# Mutating a nanobody against an HPr family protein

The target is an HPr family phosphocarrier protein from Oscillospiraceae: MYSTNIAISGIEKARAFVALTAKYPQIKITLNHNEYSIDAHSIIGILSLDLSKPIYLEAESDDMDAFIEELKPFTV

The starting nanobody, numbered sequentially along its chain: EVQLVESGGGLVQPGGSLTLSCAASGSLARFKAAAWYRQAPGKKRELVAGIGASGLALYMDSVKGRFTISRDNAKNSVYLQMNSLRAEDTAVYYCTAHNPIPGSVELPSYWGQGTLVTVSS

Folding the sequences together gives this model.
């Protein structure tokens, strides 16, 4: 289990984040904001969140090292 | 009972324009996000455009600059303005809407019946 806060504010970061999660379909990724939780592999789910604020990311997989490295630009 | 109603499809010439509409009712009123997908014969359904609660819009690369997704919250509606249409835009266009449920990771996804857009001489 890995968790961190991320920022996906703006169109370019949102597009980059969607592309990142698409590279790792095997990782269970949940985005949490207030009382809402969504599957990070759902583009429309991501769009349903208030992206102007930090989002709490949780990831679960047997092998996440590459994902965590690529996630660093979004980490706050 | 949840319903999504698409309209606006039809036959147009290349270079033409169409506006697709999608009206949400029931539990999808005040949807947080919505999207248009399309499926051409023999191809998988693909995302065309999505629009979020903040008004942030995403488009597939092939439609950028030609298509515009918008929403009218007072009418619980989402629109796809399609300009400079090409033959490869021929497809059945589907509307979806999403309204996340507090305390749940699952985001319900509801689909309309689709509306056919044919771009042909």
């Amino acid at each position: 289990m890995y968790s961190t806060n991320i920022a996906i504010s703006g169109i370019e970061k949102a597009r980059a984040f969607v592309a990142l999660t698409a590279k790792y379909p095997q990782i269970k990724i949940t985005l949490n904001h207030n009382e809402y939780s969504i599957d990070a592999h759902s583009i429309i789910g991501i769009l349903s969140l208030d992206l102007s604020k930090p989002i709490y990311l949780e990831a679960e997989s047997d092998d996440m090292d590459a994902f965590i490295e690529e996630l660093k630009p979004f980490t706050v | 009972e949840v319903q999504l109603v698409e309209s606006g499809g039809g036959l147009v010439q290349p270079g033409g324009s169409l506006t697709l509409s999608c009206a949400a009712s029931g539990s999808l009123a005040r949807f947080k996000a919505a999207a248009w997908y399309r499926q051409a014969p023999g191809k998988k359904r693909e995302l065309v455009a999505g629009i979020g609660a903040s008004g942030l819009a995403l488009y597939m690369d092939s439609v950028k600059g030609r298509f515009t997704i918008s929403r009218d919250n007072a009418k619980n509606s989402v629109y796809l303005q399609m300009n400079s249409l090409r033959a490869e835009d021929t497809a059945v266009y589907y509307c979806t809407a999403h309204n996340p449920i507090p305390g749940s990771v699952e985001l319900p996804s509801y689909w309309g019946q689709g509306t056919l857009v044919t771009v042909s001489s």

Every structure here is computed, and every verdict on binding comes from a predicted score for the interface, not from a measurement.

Step 1. L56M and P102R change the binder's CDR2 and CDR3 loops. Leu56 touches target Ile11 and Leu47, while Pro102 rests on target Glu35 and Tyr36. The pair is predicted to improve binding and gives the new parent sequence. Met56 adds target Gly10, Ala14 and Leu51, and Arg102 keeps Tyr36 while forming a salt bridge with Glu35. Longer hydrophobic reach and charge pairing may both help.

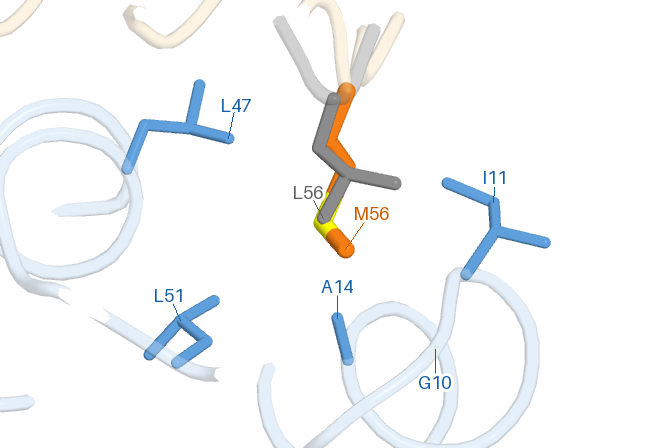
L56M near target Ile11, Ala14 and Leu51, with the old side chain gray, the new one orange and target residues blue. Only one of the repeated predictions is pictured each time, with dashes for its possible hydrogen bonds; the text follows the consensus of the predictions, so the two can differ.

Step 2. G52N replaces a glycine that grazes target Leu47, and L58M a leucine against target Ile11, Arg15, Ile43 and Leu47. Predicted affinity is higher, so both mutations carry forward. Asn52 settles against Leu47, and Met58 trades Ile11 for target Ala14 and Val18. Flexible methionine may follow this helical surface better, though its contribution is not isolated.

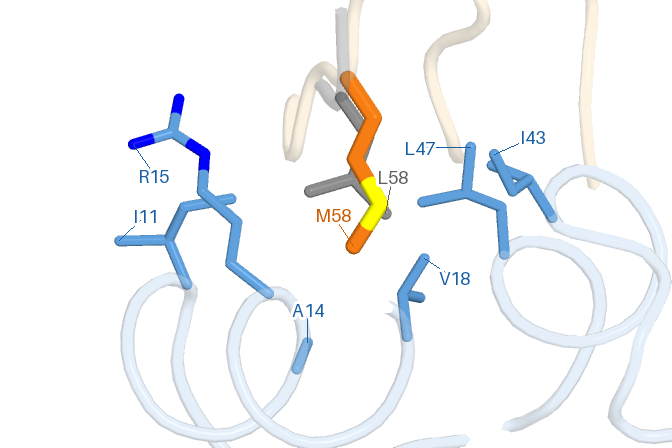
L58M beside target Ala14, Arg15, Val18 and Ile43.

Step 3. M56L reverts the methionine spanning target Gly10, Ile11, Ala14, Leu47 and Leu51, while S104R replaces a serine brushing target Ser37. The predicted loss is large, and the parent sequence stays. Leu56 holds only Ile11 and Leu47, and Arg104 finds no stable partner. Reduced hydrophobic coverage is one plausible cause.

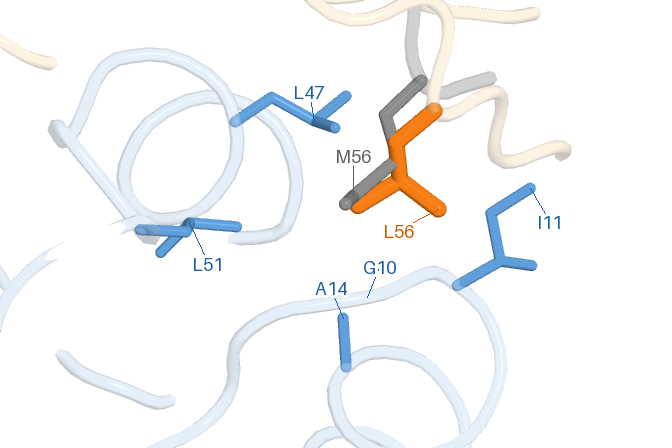
M56L with target Gly10, Ile11, Ala14, Leu47 and Leu51.

Step 4. M56L and M58L exchange both methionines, which share target Ala14 and Leu47, for leucines. The variant is inferior by the score and is dropped. Leu56 lacks the contacts with target Leu47 and Leu51, and Leu58 those with target Ala14 and Val18, suggesting that branched leucine covers this patch less well.

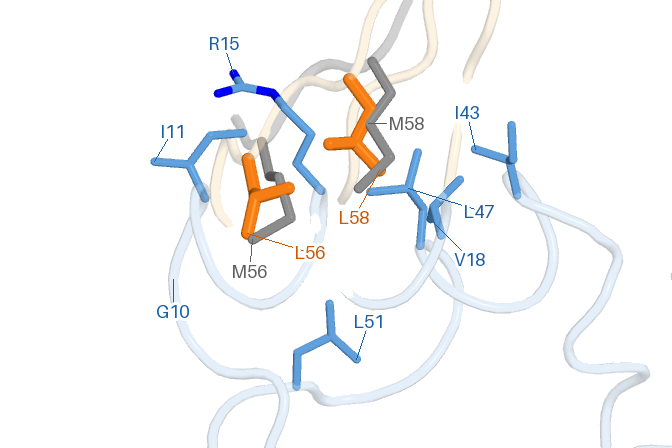
M58L and M56L near target Ile11, Val18 and Leu47.

Step 5. G50L changes a glycine skimming target Ile44 and Leu47, and N52W changes the asparagine on that same leucine. Predicted affinity is far lower, and neither is kept. No reliable bound arrangement emerges, so crowding is only a guess.

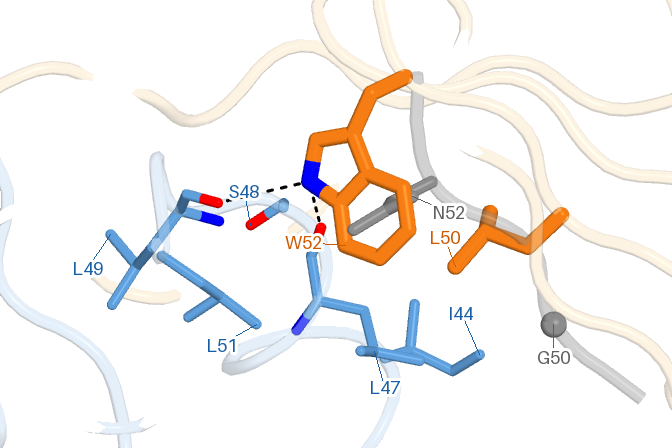
N52W and G50L near target Ile44, Leu47 and Ser48.

Step 6. H98F and V105L alter CDR3, where His98 meets target Ile44 and Val105 meets target Ser37 and Ile38. The pair is computed to be unfavorable and is discarded. Those contacts persist and Phe98 adds target Ser48, but binder Leu47 and Leu107 both lose Ile44. The larger side chains may disturb their neighbors' packing.

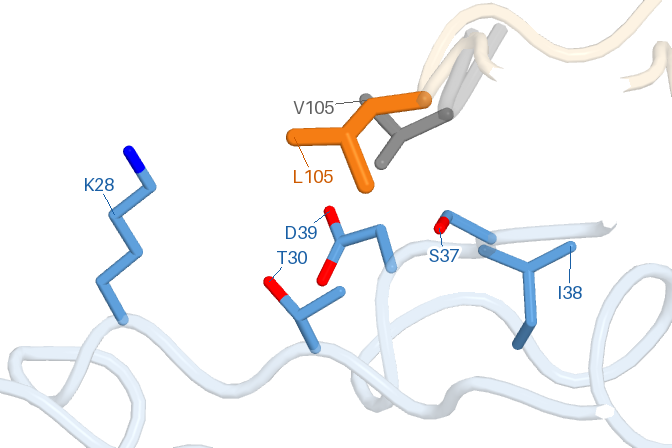
V105L beside target Ser37, Ile38 and Asp39.

Step 7. P108D replaces a CDR3 proline that has no lasting contact with the target. The result is a predicted gain, and Asp108 joins the parent sequence. It has no steady partner either, but binder Leu107 gains target Gly45 while binder Pro100 loses target Ser48. Removing proline may let the loop settle differently, though the contacts alone do not explain the gain.

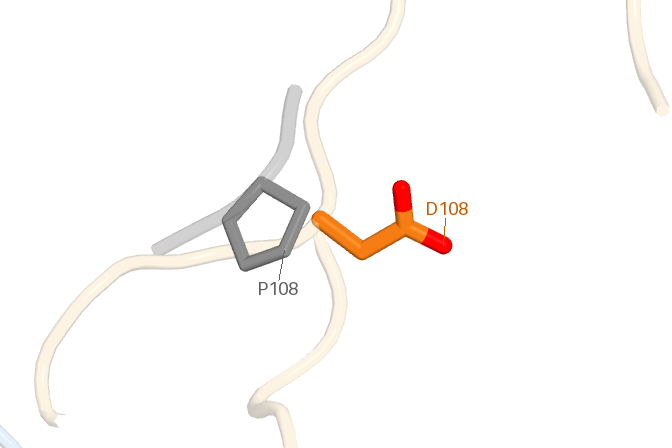
P108D, with no target residue close enough to draw.

Step 8. A35Y and N52F put rings in place of Ala35, which touches target Ile44, and Asn52, which touches target Leu47. The variant is far inferior by the score and is set aside. It cannot be placed on the target with confidence, perhaps because the rings need more room than is available.

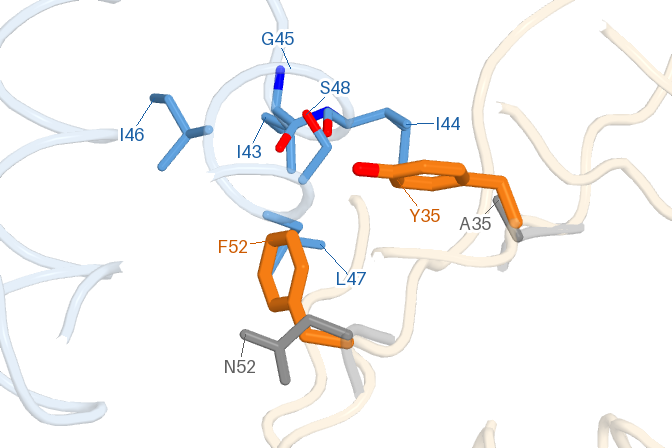
N52F and A35Y laid onto the earlier design's pose, near target Ile44 and Leu47.

Step 9. G50F and N52M revisit the glycine near target Ile44 and the asparagine on target Leu47. They are predicted to impair binding severely, leaving the parent sequence unchanged. Phe50 reaches target Ile43, Ile44 and Leu47, and Met52 keeps Leu47, but binder Ala33, Ala35 and Leu47 each lose a contact there. Added bulk may prop the surfaces apart.

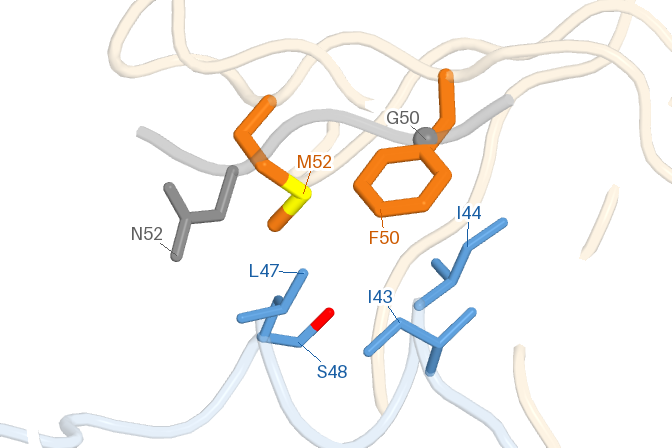
G50F and N52M with target Ile43, Ile44 and Leu47.

Step 10. K32N changes a CDR1 lysine lying on target Ser48, and N52F the asparagine against target Leu47. A large predicted loss rules out the pair. Asn32 hydrogen-bonds to the Ser48 backbone and Phe52 adds target Leu51, yet binder Met56 loses target Ala14 and Leu47. The ring may compete with that methionine for space.

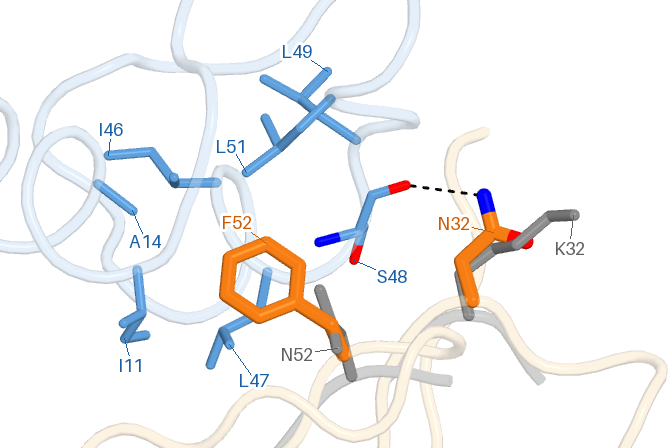
N52F and K32N near target Leu47, Ser48 and Leu51.

Step 11. H98Y and L107V alter residues that both touch target Ile44, with Leu107 also on target Gly45. Predicted affinity is much lower, and the parent sequence stands. Tyr98 retains Ile44, but Val107 has no consistent contact. Valine is probably too short, although the tyrosine may also contribute.

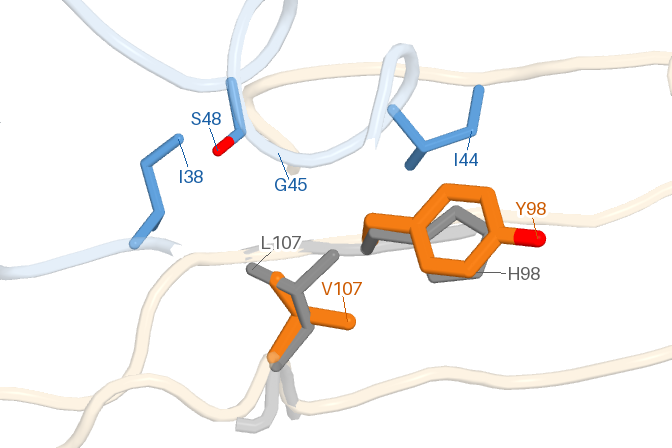
L107V and H98Y beside target Ile44 and Gly45.

Step 12. A35W alone enlarges the alanine facing target Ile44. It is computed to be strongly unfavorable and is not retained. Trp35 meets target Leu47 instead, while the binder's methionines lose contacts with target Ala14, Arg15 and Val18. The bulky ring seems to shift how the binder sits.

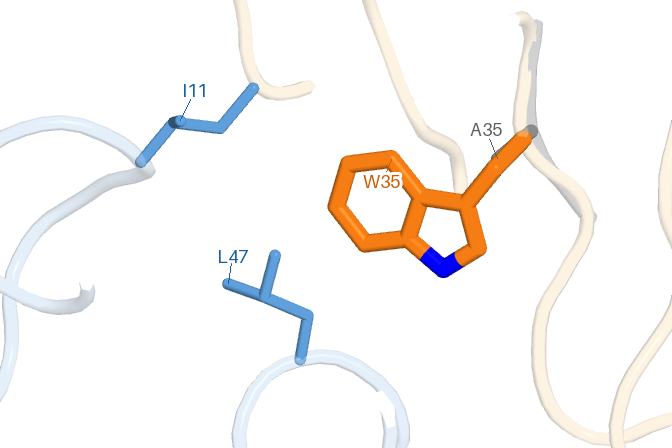
A35W near target Ile11 and Leu47, with the old binder laid onto the new pose.

Step 13. G50Y adds a ring where glycine lightly touches target Ile44 and Leu47. The score ranks it far inferior, so glycine stays. Tyr50 lies against both and target Ile43, but binder Ala35, Met56 and Met58 each lose a contact. Glycine likely permits a close approach that larger residues block.

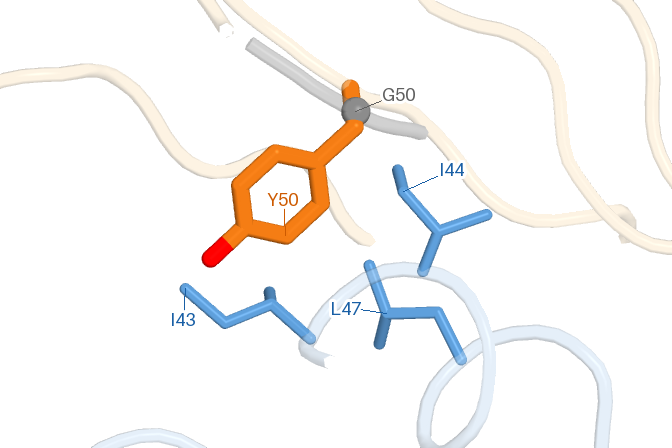
G50Y against target Ile43, Ile44 and Leu47.

Step 14. G50Y, near target Ile44 and Leu47, now accompanies R102G, which removes the arginine touching target Glu35 and Tyr36. The predicted loss is steep, and both are dropped. No dependable complex is modelled. G50Y is damaging alone, so the cost of removing the salt bridge remains unknown.

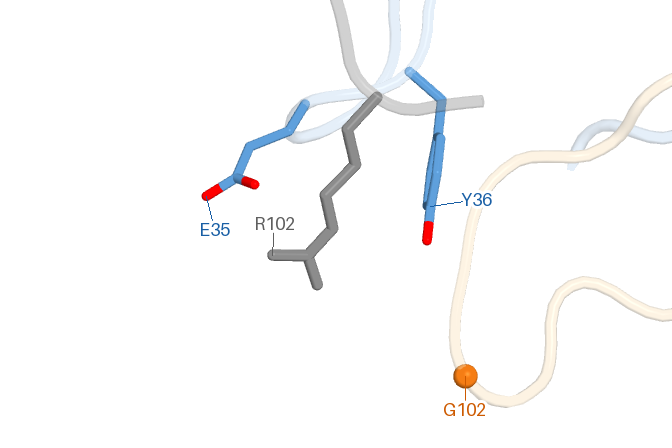
R102G laid onto the earlier design's pose, beside target Glu35 and Tyr36.

Step 15. M56N and M58F replace the methionines covering the patch around target Ala14 and Leu47. The pair is predicted to impair binding and goes no further. Phe58 swaps Ala14 for target Ile11, while Asn56 only brushes Ile11 and Leu47. A short polar side chain probably suits this greasy surface poorly.

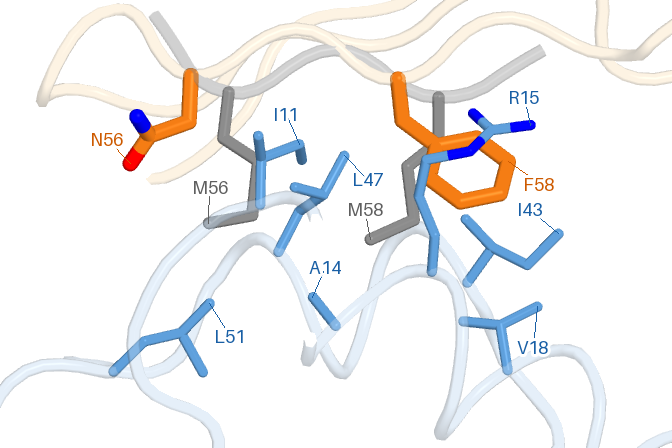
M58F and M56N near target Ile11, Ala14 and Leu47.

Step 16. K32L changes the lysine on target Ser48, and M58F the methionine on target Ala14, Arg15, Val18, Ile43 and Leu47. With predicted affinity far lower, the parent sequence remains. Leu32 keeps Ser48, Phe58 loses Leu47, and binder Lys64 nears the likewise positive Arg15. These modest shifts do not clearly explain so large a drop.

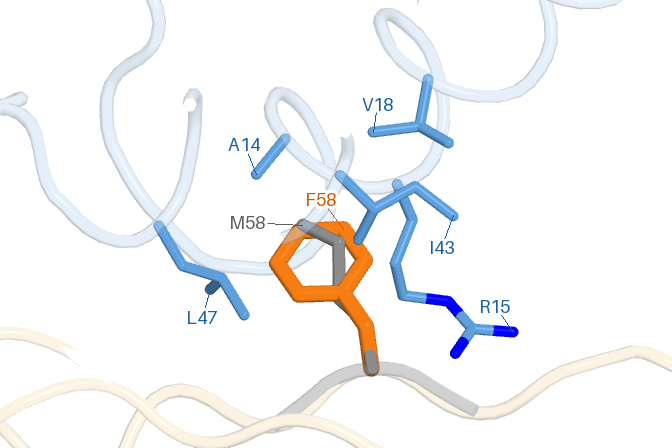
M58F with target Arg15, Val18, Ile43 and Leu47.

Step 17. A33L lengthens the alanine resting on target Leu47 and Ser48. The mutation is computed to be highly unfavorable and is rejected. Leu33 trades Ser48 for target Ile44, while binder Ala35 loses Ile44 and binder Leu107 loses target Gly45. The site appears too tight for leucine.

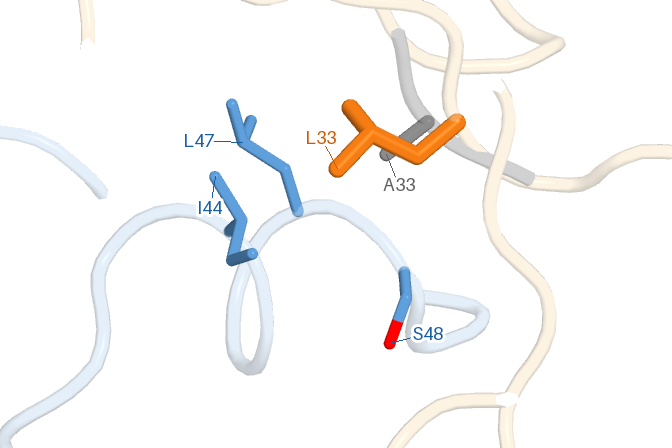
A33L beside target Ile44, Leu47 and Ser48.

Step 18. K32F and N52Y introduce rings where the binder touches target Ser48 and Leu47, respectively. The outcome is a large predicted loss, and neither is adopted. The bound position is too uncertain to interpret, though the result fits the other pairs with a ring at position 52.

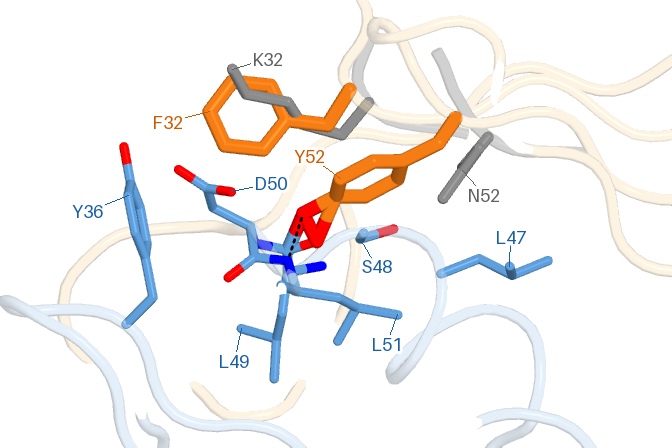
N52Y and K32F near target Tyr36, Leu47 and Ser48.

The best design comes from step 7, carries G52N, L56M, L58M, P102R and P108D, and is far superior to the start by the score, with a confidently predicted interface: EVQLVESGGGLVQPGGSLTLSCAASGSLARFKAAAWYRQAPGKKRELVAGINASGMAMYMDSVKGRFTISRDNAKNSVYLQMNSLRAEDTAVYYCTAHNPIRGSVELDSYWGQGTLVTVSS

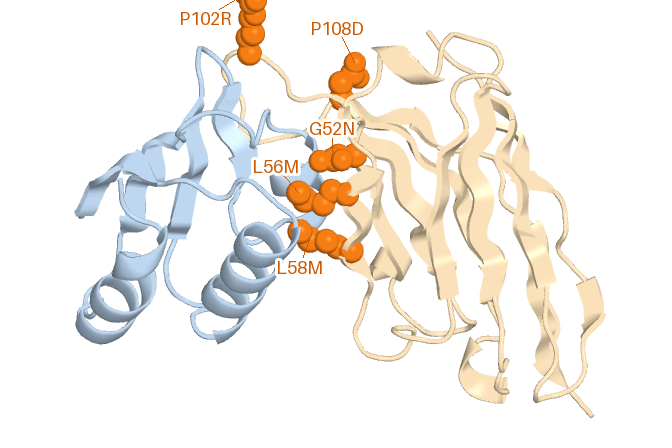
The final complex, with the target pale blue, the binder pale orange and side chains that differ from the start as orange spheres.

The predictions favor a binder that fits closely around target Ile43, Ile44 and Leu47. That means small residues at binder Ala33, Ala35 and Gly50, since a bulky replacement at any one brings a large predicted loss. Long, flexible methionines suit positions 56 and 58, extending hydrophobic coverage to target Ile11, Ala14 and Val18. Asparagine is accommodated at 52, while larger residues there, always tested with another mutation, fare badly.

In CDR3, the favored design keeps His98 and Leu107 on target Ile44, Val105 on target Ser37 and Ile38, and a positive Arg102 opposite target Glu35, with aspartate preferred to proline at 108. Above all, the predictions argue against extra bulk at the center of the interface, where a side chain's new contacts repeatedly come at its neighbors' expense.